Student: The target is an RloB domain-containing protein from Mycetocola tolaasinivorans, possibly just one domain of it: MSPRRAPRDADDALRRGVDRRPVRATFRVYVEGRVTEVAYIDALRQAAHLASSTSVRVMIGESGAVPLALVEAARRDRHRIRGGVDQFWCVFDVESPLRHPHLRRAIALAEANDIRVAVSNPCFELWLILHHRDHGAHLSTREAVRIRRQLDGAGGKGLNPDTYMRSRDDAVKRAHTLRRRHQSNGTVFPEDNPGSSVDRFVVALSEAGWA

The starting design is a 73-residue minibinder: MSEEDKEEIDRLEDEAFEEEDEFVKRANKLAAQIKKNPEEAEEKEAQYFKERREYKKKIDEIDEKIDEVYRRS

How does it sit on the target?

Tutor: Every structure and outcome here is a computed prediction, not a laboratory measurement. Two binder helices meet the target. The binder's Asp10, Glu13, Asp63 and Asp67 form salt bridges with a target helix bearing Arg142, Arg146 and Arg149. The binder's Phe23, Tyr48 and Phe49 rest against target loops carrying Val66, Leu98 and Pro101.

Student: What does the replacement E61K do?

Tutor: It scores about level with the start, which remains the running best. Neither glutamate nor lysine at this spot on the binder's second helix keeps a target contact, which may explain why reversing the charge matters little.

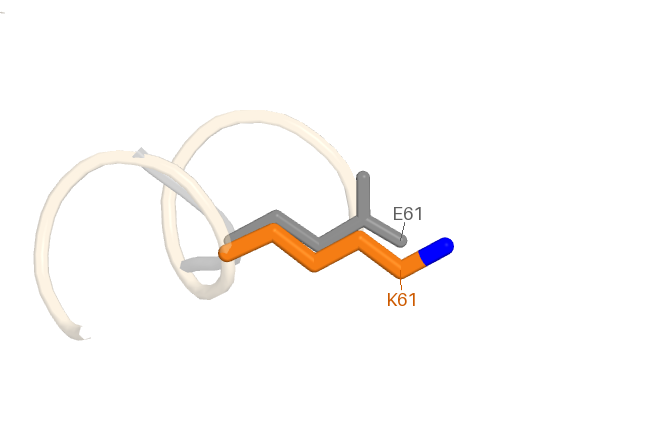
E61K is shown with the old side chain gray and the new one orange; target residues, blue in other close-ups, are too distant to appear. The close-ups each come from a single predicted structure, whose polar contacts are dashed; a bond that most other predictions lack is treated as absent in the text.

Student: And N28F, on the binder's first helix?

Tutor: It scores far below the start. Asparagine only grazes the target's Leu98, whereas phenylalanine lies against it, and the binder's Asp63 loses a backbone hydrogen bond with target Arg149. These contacts hardly explain so large a drop.

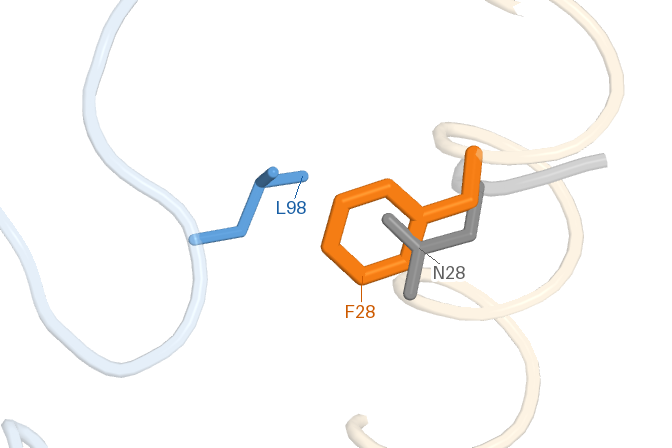
N28F is shown with the target's Leu98.

Student: What about R52T, on the second helix?

Tutor: It is predicted to diminish binding. The binder's arginine hydrogen-bonds to the target's Gly64 backbone and His100 and leans on its Val66. Threonine, probably too short, keeps no steady contact. The binder's Asp63 also loses that backbone hydrogen bond.

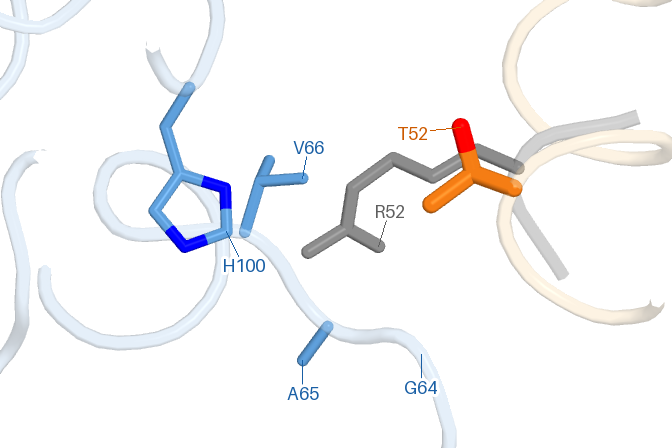
R52T appears with target Gly64, Ala65, Val66 and His100.

Student: How does E13W fare?

Tutor: It is computed to be unfavorable. This first-helix glutamate forms salt bridges with target Arg142 and Arg149. Tryptophan spreads over both, plus the target's Val145 and Arg146, but cannot offset their positive charge. New contacts appear elsewhere, though binder Tyr70 leaves target Arg149. Charge pairing seems more valuable here than bulk.

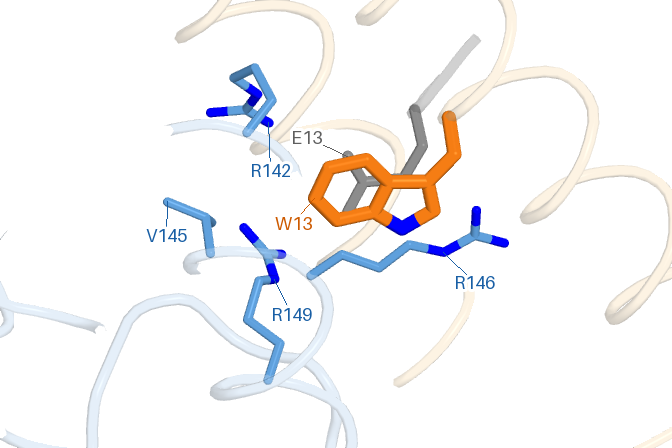
E13W is shown with target Arg142, Val145, Arg146 and Arg149.

Student: What happens with E20P?

Tutor: It scores far below the start. The binder's glutamate rests on target Pro97, but with proline the binder cannot be placed reliably. Proline lacks a backbone amide hydrogen and may disrupt the first helix.

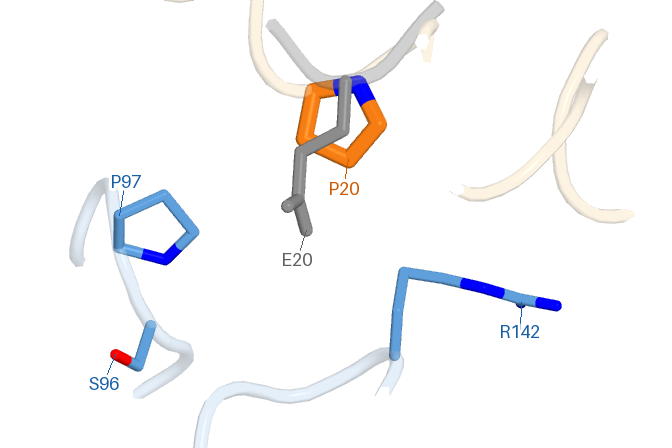
E20P appears with target Ser96, Pro97 and Arg142.

Student: And Y70Q, near the end of the second helix?

Tutor: It is expected to reduce affinity. Both side chains lie against target Arg149, but a flat ring may cover arginine better. Binder Glu20 gains contact with target Arg142, while binder Asp63 loses its backbone hydrogen bond.

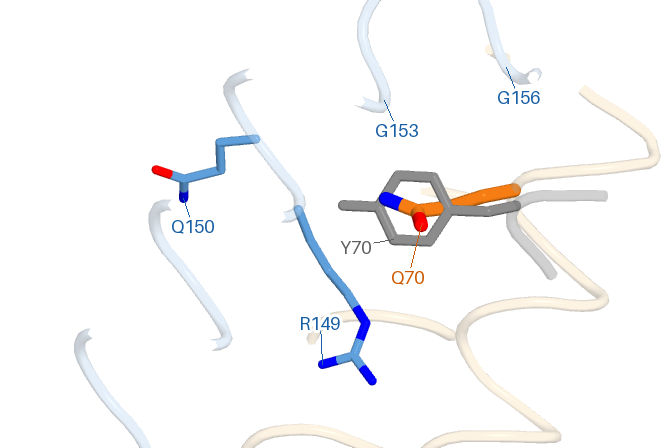
Y70Q is shown with target Arg149, Gln150, Gly153 and Gly156.

Student: What does R52F do?

Tutor: It scores below the start. Phenylalanine contacts the target's Val66 and His100 but cannot make arginine's hydrogen bonds, suggesting that packing alone is insufficient here. Binder Glu13 also slips off target Arg146.

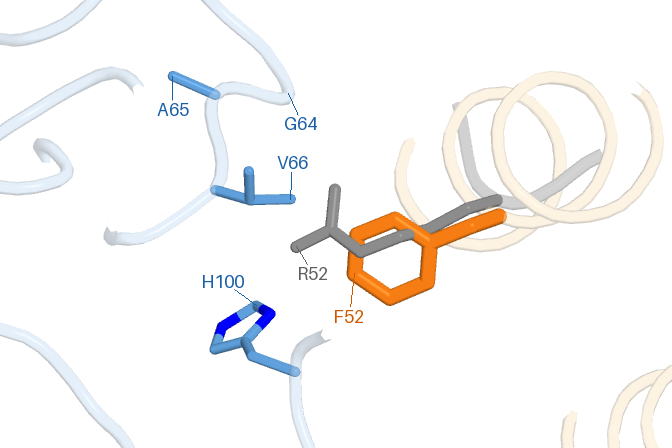
R52F appears with target Gly64, Ala65, Val66 and His100.

Student: How about V24K, on the first helix?

Tutor: This replacement is computed to be unfavorable. Valine and lysine both merely brush target Pro97 and Leu98, and binder Glu45 gains a hydrogen bond to target His102. A long, charged side chain may suit that nonpolar patch poorly, but the contacts leave the cause open.

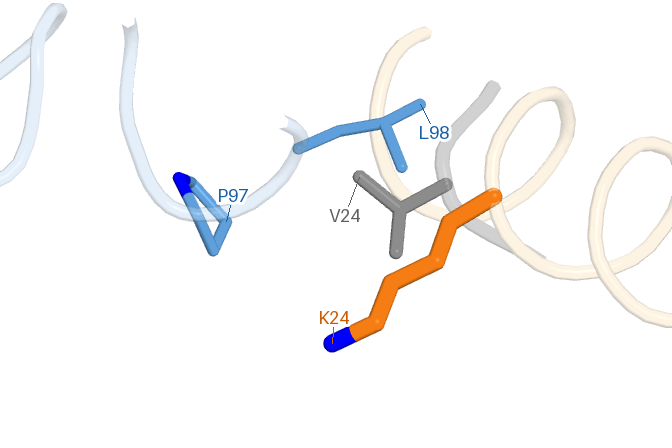
V24K is shown with target Pro97 and Leu98.

Student: And D14E?

Tutor: Predicted binding is about unchanged, so the start remains the running best. Neither acid at this first-helix position holds a target contact, although binder Lys56 gains a salt bridge with target Glu32.

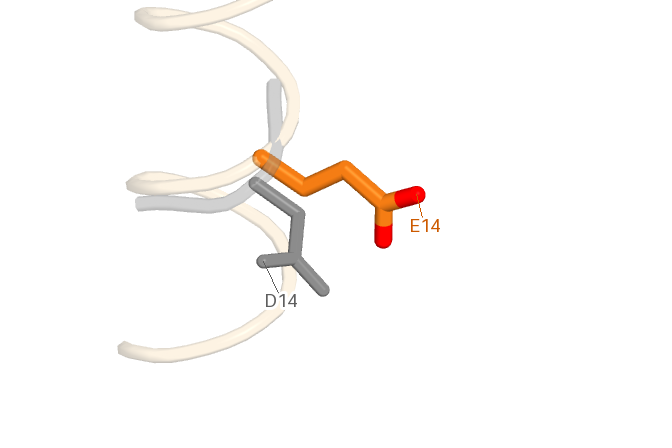
D14E is shown with no target residue near enough to draw.

Student: What comes of R52Q?

Tutor: It is predicted to diminish binding. Glutamine only skims the target's Gly64, Val66 and His100, and binder Lys56 loses its salt bridge with target Glu95. Together with threonine and phenylalanine, this suggests the position needs arginine's combination of reach and hydrogen bonding, and perhaps its charge.

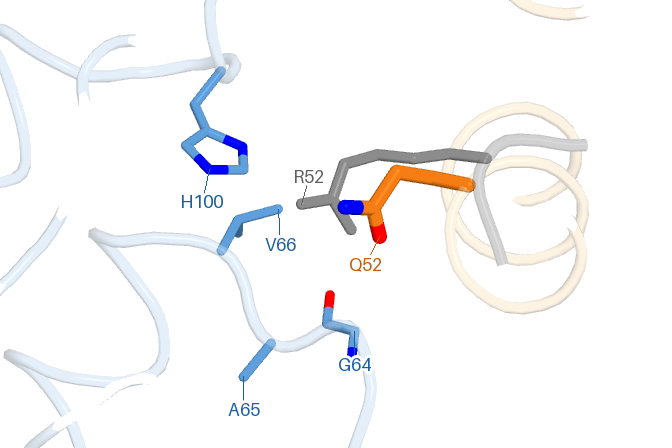
R52Q appears with target Gly64, Ala65, Val66 and His100.

Student: What about A27G, on the first helix?

Tutor: It scores above the start and becomes the running best. Alanine and glycine alike scarcely reach target Leu98. However, binder Phe17, Glu20 and Val24 now settle against target Glu143, Arg142 and Pro97, respectively, while binder Lys56 loses its bridge to target Glu95. Glycine usually destabilizes helices, but removing a methyl group may let this one sit closer.

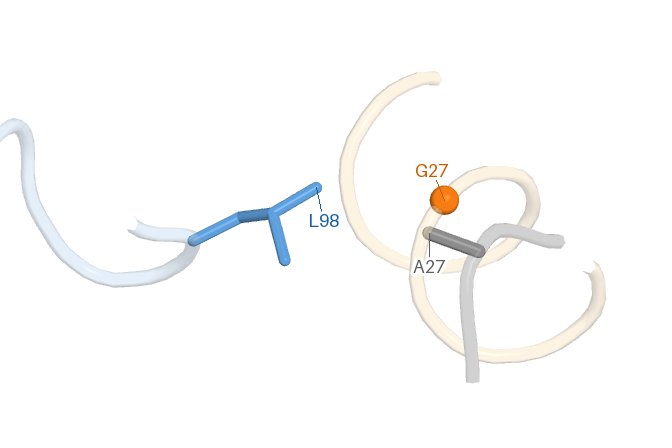
A27G is shown with the target's Leu98.

Student: With A27G in place, what does K56N do?

Tutor: It is computed to be roughly neutral and is not kept. This second-helix lysine sits near the target's similarly charged Arg34, whereas asparagine just brushes target Gly64. Any relief from repulsion may be offset as binder Arg52 loses contact with target Val66 and a salt bridge it now makes with target Glu32.

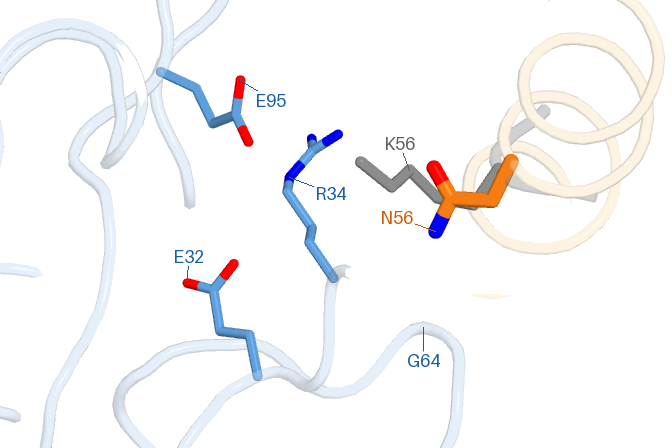
K56N appears with target Glu32, Arg34, Gly64 and Glu95.

Student: And N28F on this running best?

Tutor: It is expected to enhance affinity and is carried forward. Phenylalanine again turns a glancing touch on target Leu98 into nonpolar packing, and binder Lys56 gains a salt bridge with target Glu32. The same replacement scores far below the start when the binder has Ala27, so Gly27 may give the ring room to settle.

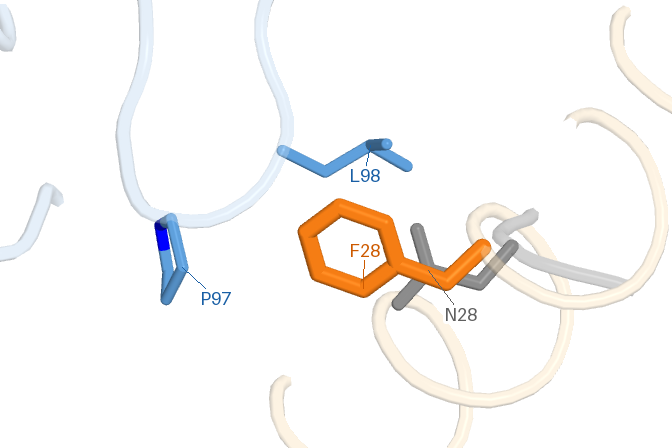
N28F is shown with target Pro97 and Leu98.

Student: How does V24A fare?

Tutor: It is predicted to boost binding and joins the running best. Valine by now presses on target Pro97 and Leu98, while alanine keeps only Pro97. Binder Asp14 gains a salt bridge with target Arg146, and binder Glu20 gains contact with target Pro97 and a hydrogen bond to target Ser140. The smaller side chain may let the first helix fit more snugly.

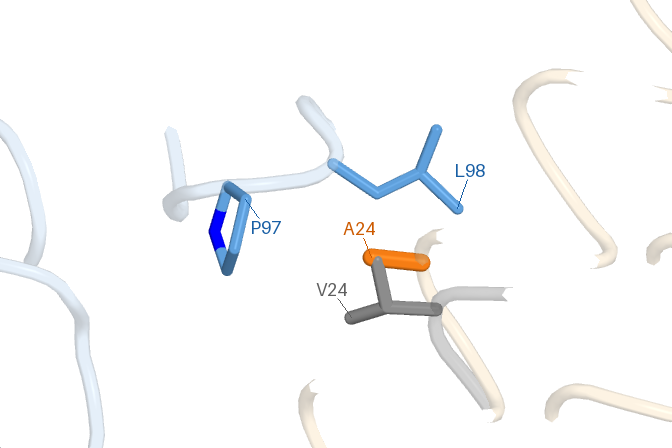
V24A appears with target Pro97 and Leu98.

Student: What does the trial of E45Q show?

Tutor: It scores about the same as the running best and is not kept. This second-helix glutamate hydrogen-bonds to target His102, which glutamine hardly reaches, so that bond probably contributes little.

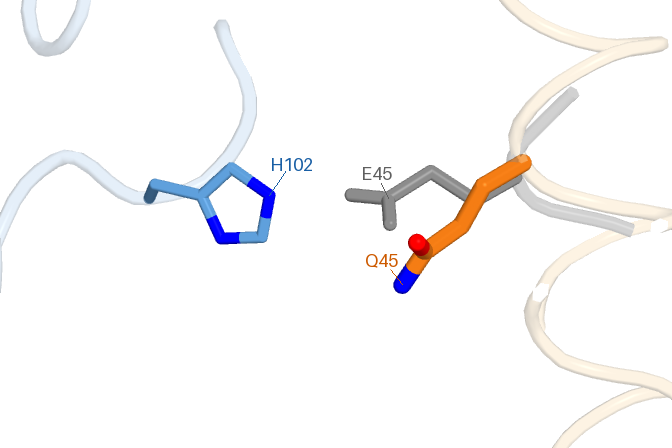
E45Q is shown with the target's His102.

Student: Which design is best overall?

Tutor: The one carrying V24A, A27G and N28F, which scores far above the start and has a confidently predicted interface: MSEEDKEEIDRLEDEAFEEEDEFAKRGFKLAAQIKKNPEEAEEKEAQYFKERREYKKKIDEIDEKIDEVYRRS

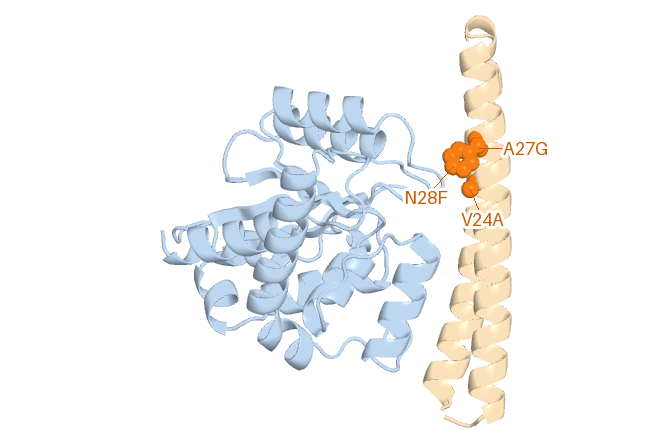
The whole final complex shows the target in pale blue and the binder in pale orange, with side chains that differ from the start as orange spheres.

Student: So what does this target want from a binder?

Tutor: The predictions favor acidic side chains facing the target's Arg142, Arg146 and Arg149, supplied by binder Asp10, Glu13, Asp14, Asp63 and Asp67, with the rings of binder Phe17 and Tyr70 lying against those arginines. Binder Glu20 hydrogen-bonds to the target's Ser140 and nearby backbone.

At the target's loops, they favor aromatic cover from binder Phe23, Phe28, Tyr48 and Phe49, and an arginine at binder position 52 that reaches the target's Gly64 backbone. Binder positions 24 and 27 do best small, and Phe28 is favorable only in the trial with Gly27 present.

The replacements to avoid in the binder are proline at 20, tryptophan at 13, lysine at 24, glutamine at 70, and threonine, phenylalanine or glutamine at 52. Those tried at 14, 45, 56 and 61 make little predicted difference.